The starting design is an 83-residue helical minibinder that lies against a thioredoxin-like protein from Gymnophiona, the caecilians. All structures and outcomes here are computed from modelled interfaces, not measured.

Target sequence: MVRQIRTEGELDLALRRAGNRLSVLYVSSPRCGPCRYMTPYFEELCAEHCDVQFLKVDVTDSVDDFVEKFRITGLPAFYYFRNSEEVDCFAGGNKDYLLQSLTRNKSRG

Starting binder: GKSVKEKLKEQKKILKETRKVLESGKYDPEFIRKMVFLGPGVSEPRKEYVEEQEKKSEEAKKDLLEVLIILAEARIKYYEKLL

The binder rests mainly on its helix 4. Binder V67 meets target C32, G74 and L75, binder I70 lies against target S29, R31 and C32, and binder L71 settles between target V67 and the target loop from I72 to L75. Binder R75 also leans on target V67 and hydrogen bonds to the backbone of target I72.

More polar contacts surround this hydrophobic center. Binder K7 forms a salt bridge with target E68, and binder E73 forms another with target R31. Binder Y78 covers target D65, while binder Y79 and K81 hydrogen bond to target E68 and the backbone of target V63, respectively. From a loop, binder V42 reaches target T73.

Each mutant is made from the running best, initially this design, and compared with it. Mutations always refer to the binder.

## Mutant 1: R46G and L68I

Combining R46G in helix 3 with L68I in helix 4 is predicted to be harmless, and the running best stays. Neither arginine nor glycine at position 46 holds a stable contact with the target. Binder L68 only grazes target T73, and isoleucine finds no lasting partner. Binder K81 also loses its hydrogen bond to the backbone of target V63, which suggests that this bond contributes little.

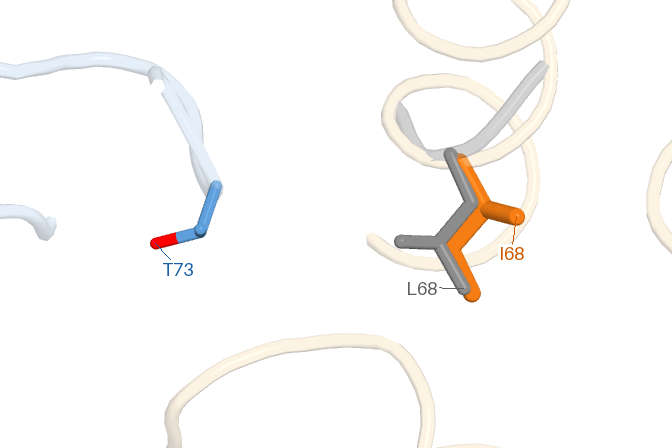
L68I beside target T73, with the old side chain in gray, the new one in orange and the target in blue. Each close-up shows one of several predicted models, with close polar atoms joined by dashes; a bond that most other predictions lack is treated as absent in the text.

## Mutant 2: E51D

E51D, in helix 3, is computed to be neutral and is not kept. The side chain shortens but retains its charge, and neither version engages the target. A hydrogen bond appears between the backbone of binder L38 and target T73, without evident benefit.

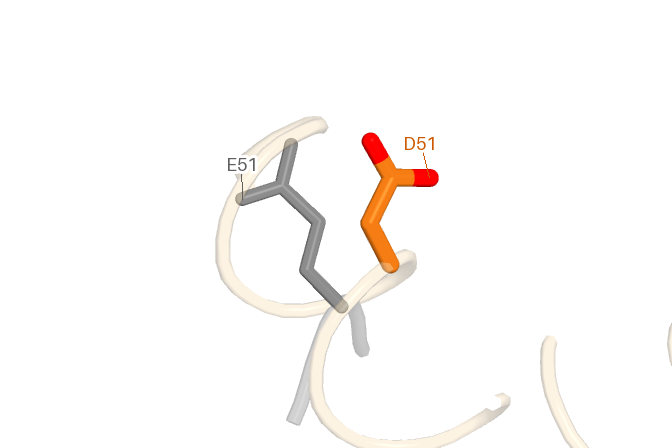
E51D, with the old binder laid onto the new pose and no target residue near enough to draw.

## Mutant 3: L68F and Y78F

With L68F and Y78F, both in helix 4, the binder matches the running best in silico and does not replace it. Phenylalanine at position 68 skims target T73 just as leucine does. At position 78, the ring stays on target D65 and also meets target D64, so the tyrosine hydroxyl appears dispensable.

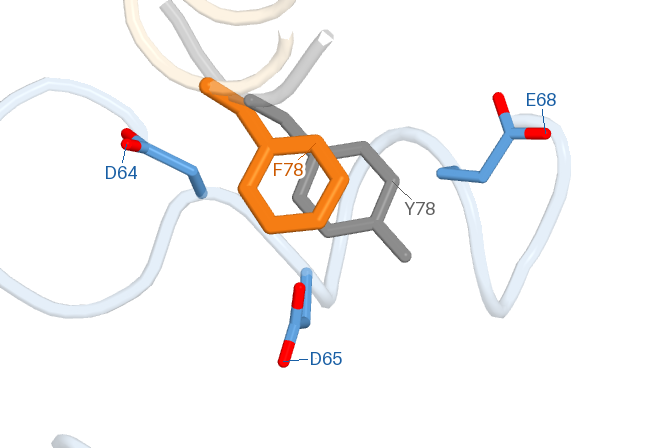
Y78F with target D64, D65 and E68.

## Mutant 4: D63E and Y78F

The helix 4 pair D63E and Y78F is predicted to be harmless, and neither is carried forward. Either acid at position 63 only brushes target P34. Binder F78 again lies on target D64 and D65, and binder R75 gains a hydrogen bond to the backbone of target V67. An added hydrogen bond need not improve a design, since its partners often give up bonds to water to form it.

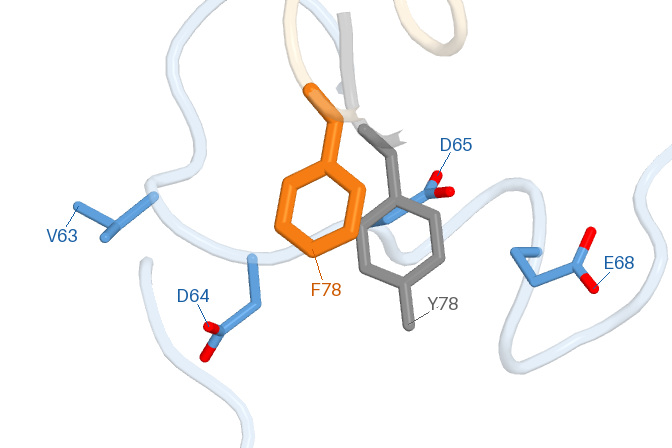
Y78F near target V63, D64, D65 and E68.

## Mutant 5: L71Y and R75V

Together, L71Y and R75V in helix 4 are computed to be strongly unfavorable and are discarded. In the running best, both positions contact target V67 and the target loop beginning at I72. The mutant cannot be placed reliably, so its contacts are unknown. Tyrosine may be too bulky and polar for the leucine's site, but its effect cannot be separated from that of R75V.

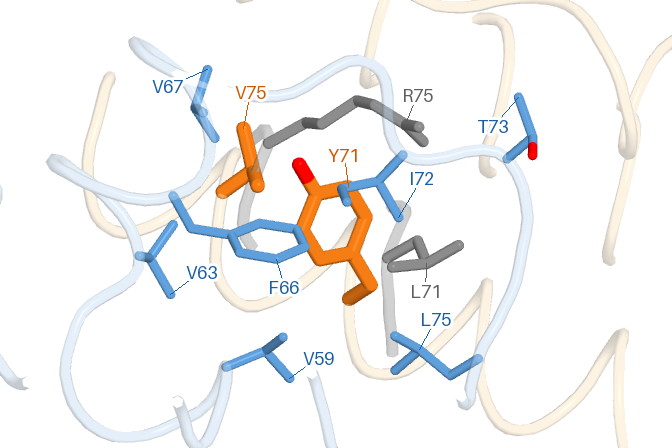
L71Y and R75V among target residues including V67, I72, T73 and L75.

## Mutant 6: R46W

R46W, in helix 3, outperforms the starting design in silico by a wide margin and becomes the running best. Where arginine has no stable partner, tryptophan lies across target T73, G74, A91 and G92, and its backbone hydrogen bonds to that of target A91. Its neighbors join in: binder P45 meets target F90 and Y97, and binder Y49 meets target G92.

Glycines leave the target backbone exposed, offering a surface that suits a broad, flat ring. The tryptophan probably anchors helix 3 there, giving the binder a second contact patch beside helix 4.

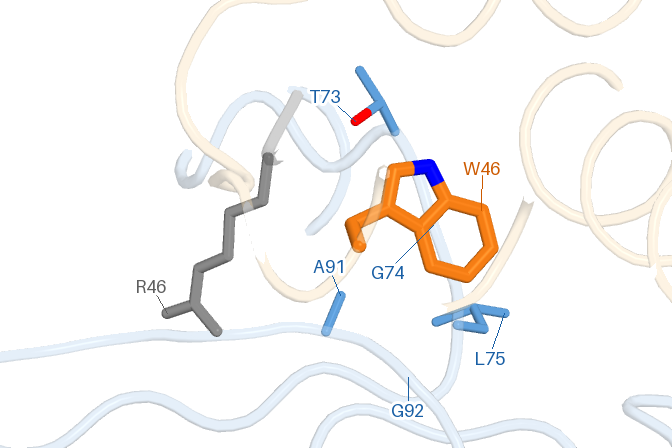
R46W with target T73, G74, L75, A91 and G92, the old binder laid onto the new pose.

## Mutant 7: L71H

L71H is predicted to be very harmful and is not kept. The helix 4 leucine nestles against target V67 and I72 through L75, whereas the histidine mutant yields no trustworthy placement. A polar ring is probably a poor substitute in this largely nonpolar site. Here the mutation stands alone, so the loss can be traced to position 71.

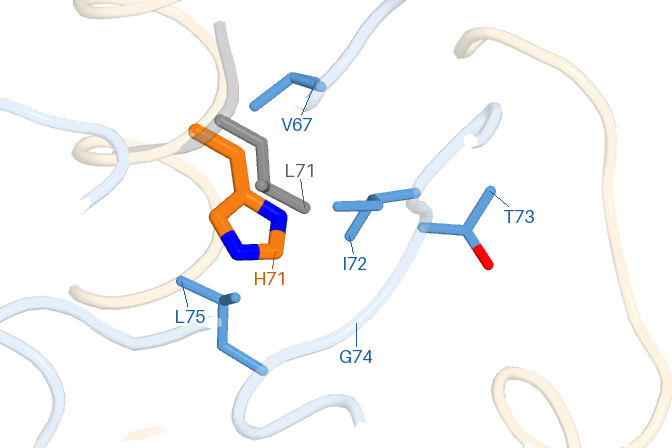
L71H laid onto the earlier design's pose, with target V67 and I72 through L75.

## Mutant 8: P45M

P45M, in helix 3, makes no appreciable difference in silico, so proline stays. Both residues rest on the rings of target F90 and Y97, which seem to accept either nonpolar shape. A salt bridge that binder R75 makes with target E68 in the running best disappears at no apparent cost.

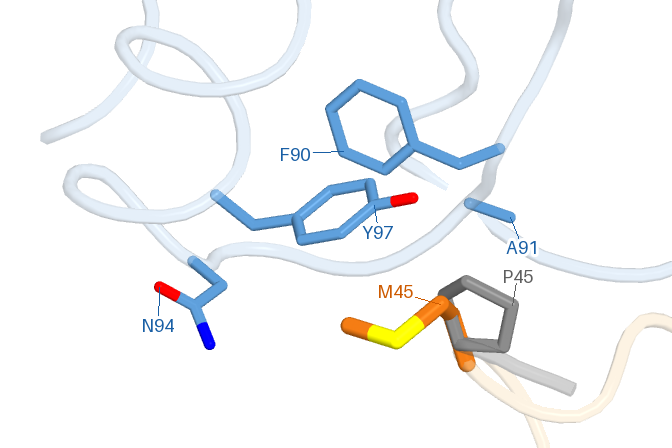
P45M with target F90, A91, N94 and Y97.

## Mutant 9: L68W

The helix 4 mutation L68W is computed to be neutral and is left behind. Leucine has no persistent contact in the running best, while tryptophan hydrogen bonds to the backbone of target T73. With isoleucine and phenylalanine also tolerated, position 68 looks peripheral.

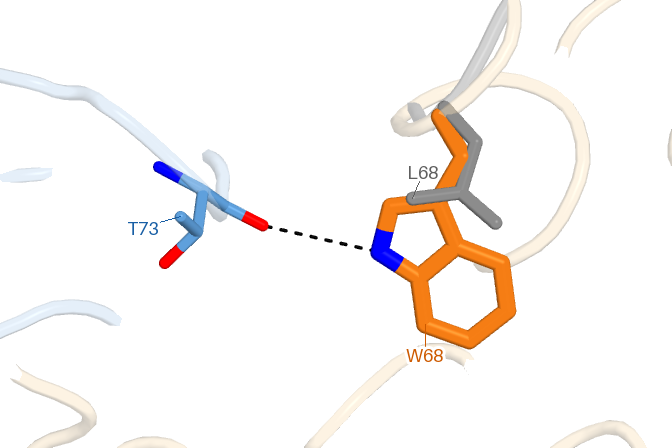
L68W next to target T73.

## Mutant 10: Y49M

Y49M, in helix 3, underperforms the running best in silico and is dropped. Tyrosine spans target G92 and G93, but methionine reaches only G92. A flexible chain probably covers this glycine stretch less well than a flat ring does.

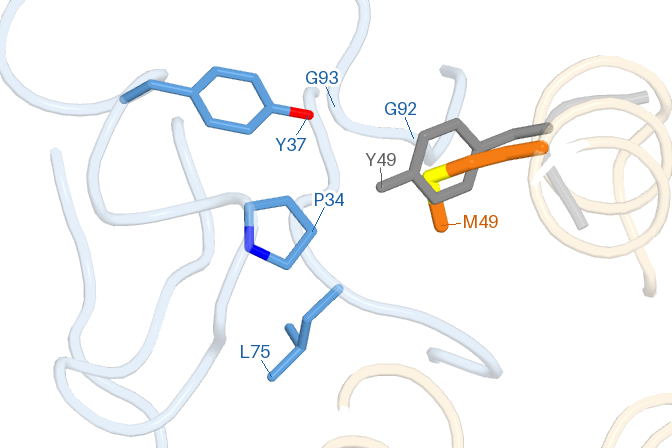
Y49M with target P34, Y37, L75, G92 and G93.

## Mutant 11: Y49M and Y78N

Pairing Y49M with Y78N in helix 4 is computed to be strongly unfavorable, and both tyrosines stay. Methionine again misses target G93. Asparagine still touches target D65 and even hydrogen bonds to it, but target E68 loses its salt bridge with binder R75 and its packing against binder Y79.

The drop exceeds that of Y49M alone, so Y78N probably adds to the damage. Since phenylalanine is tolerated at position 78, the ring seems to be what matters.

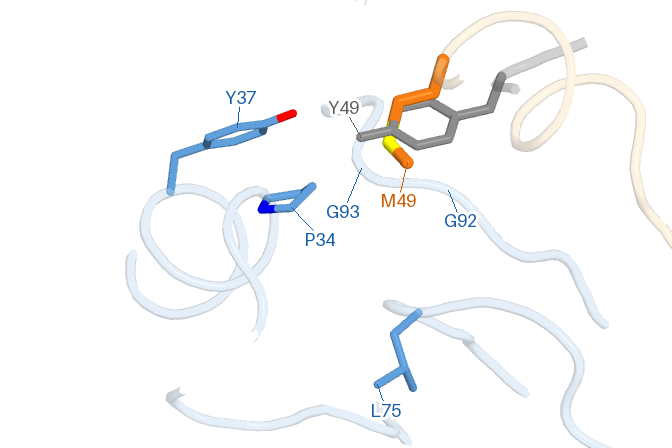
Y49M in the double mutant, near target P34, Y37, L75, G92 and G93.

## Mutant 12: G39T and I70Q

G39T in a loop and I70Q in helix 4 are jointly predicted to be very harmful, and neither is kept. Position 39 has no regular target partner in either form. Binder I70 fits against target S29, R31, C32 and L75. Glutamine hydrogen bonds to target S29 and the backbone of R31 and C32, but retains packing only with R31.

Elsewhere, binder V42 and Y78 gain contact with target T73 and D64, respectively, while binder Y79 no longer packs against target E68. The new hydrogen bonds probably fail to repay the lost hydrophobic contact, although replacing a flexible loop glycine may also have a cost.

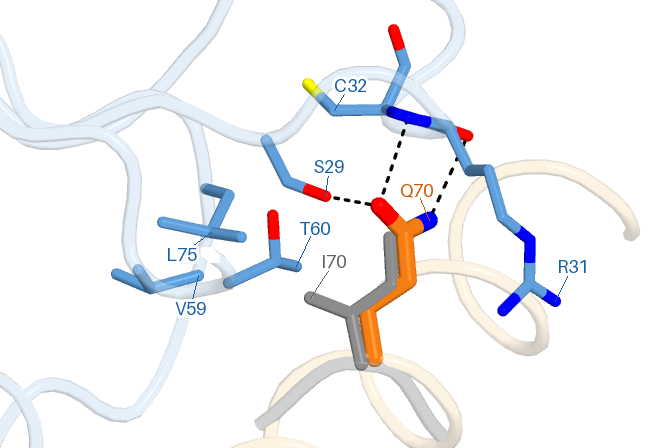
I70Q with target S29, R31, C32, V59, T60 and L75.

## Mutant 13: V67I and R75L

V67I with R75L, both in helix 4, is computed to be favorable and becomes the running best. Isoleucine keeps the valine's contacts with target G74 and L75 and extends to target C32 and P34. Leucine gives up the arginine's salt bridge to target E68 and hydrogen bond to the backbone of target I72, and lies against target V67 and E68. Binder W46 loses contact with target T73.

Fuller nonpolar packing plausibly outweighs these losses, but neither mutation can be credited alone.

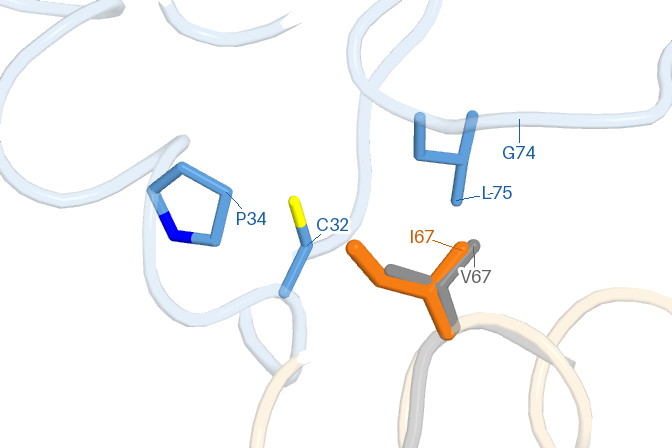
V67I against target C32, P34, G74 and L75.

## Mutant 14: V42Y and E52Q

The loop mutation V42Y and the helix 3 mutation E52Q are together predicted to be harmless, leaving the running best unchanged. Tyrosine, like valine, only skims target T73, and glutamine loses the glutamate's faint contact with target N94. A larger ring seems to offer little unless it finds a surface to cover.

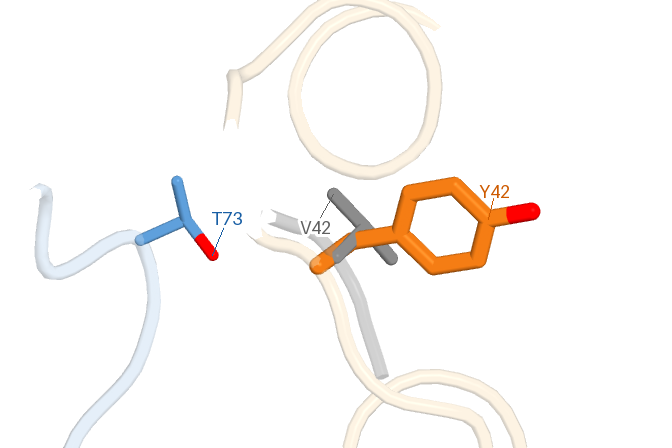
V42Y beside target T73.

## Mutant 15: V36S and E54L

The combination of V36S in helix 2 and E54L in helix 3 is predicted to be helpful, and both enter the running best. Serine just brushes target T73, where valine has no stable contact, and position 54 engages the target in neither form. The contacts do not explain the gain or show which mutation supplies it.

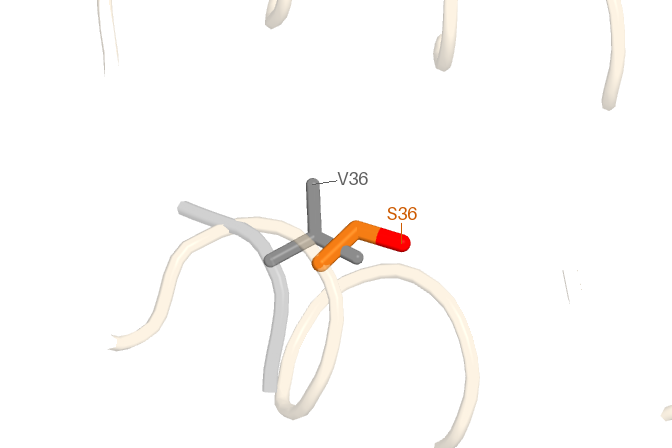
V36S, with no target residue close enough to draw.

## Mutant 16: I70Q and L75V

Carrying I70Q and L75V in helix 4, this mutant underperforms badly in silico and is set aside. Glutamine again trades packing against target S29, C32 and L75 for hydrogen bonds, here to target S29 and the backbone of R31. The shorter valine retains target V67 but no longer reaches target E68. Binder Y78 exchanges target E68 for D64, and binder A74 picks up target V59.

Both mutants containing I70Q fare poorly, which points to a need for a hydrophobic residue there, though neither isolates it.

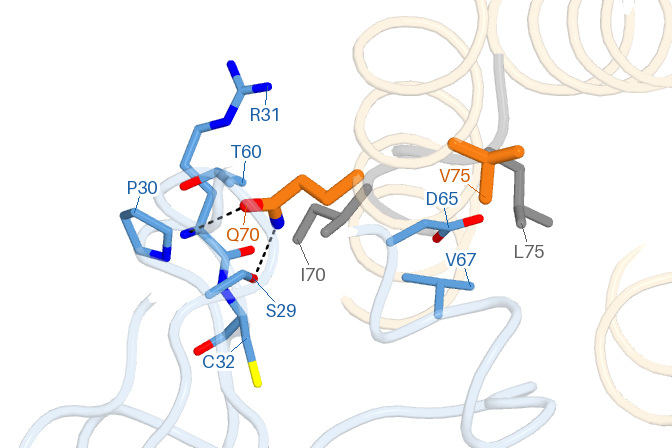
I70Q and L75V with target residues including S29, R31, C32 and V67.

## Mutant 17: L38I

L38I, in a loop, is computed to be neutral and is not adopted. Both isomers make only glancing contact with target T73, so the change in branching probably has little to act on.

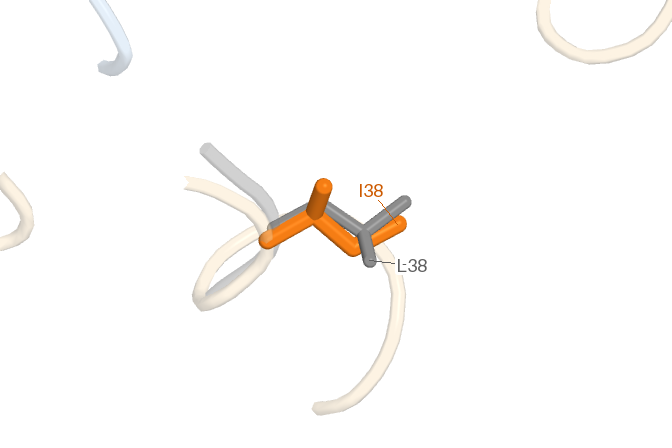
L38I, with no target residue near enough to be shown.

## What the predictions favor

The best design overall is mutant 15, which carries V36S, R46W, E54L, V67I and R75L and far outperforms the start in silico.

Final binder: GKSVKEKLKEQKKILKETRKVLESGKYDPEFIRKMSFLGPGVSEPWKEYVEEQLKKSEEAKKDLLEILIILAEALIKYYEKLL

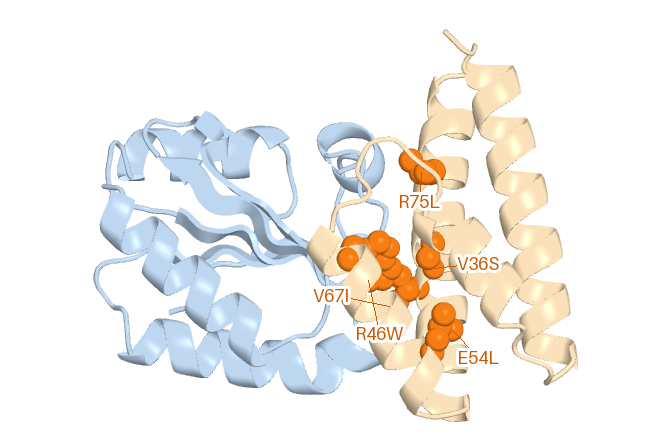
The whole final complex, with the target in pale blue, the binder in pale orange and side chains that differ from the start as orange spheres.

The predictions favor an aliphatic face on binder helix 4. Isoleucines at positions 67 and 70 cover the region around target C32 and L75, leucine at 71 fits between target V67 and the I72 to L75 loop, and leucine at 75 rests on target V67 and E68. At the acidic rim, they favor an aromatic ring at binder position 78 over target D65. Binder K7 and Y79 retain polar contacts with target E68, though neither is tested by mutation.

On helix 3, they favor flat aromatic side chains over the target's glycines: binder W46 on target G74, A91 and G92, and binder Y49 on target P34, G92 and G93. Either proline or methionine at binder position 45 suits target F90 and Y97. Binder S36 and L54 are favored as a pair for unclear reasons, while binder positions 38, 42 and 68 tolerate the changes tried.

The changes to avoid are polar rings at binder position 71, loss of the ring at 49 and, less certainly, a polar residue at 70 or a small one at 78. Against this target, the predictions favor keeping close nonpolar and aromatic packing over exchanging it for hydrogen bonds.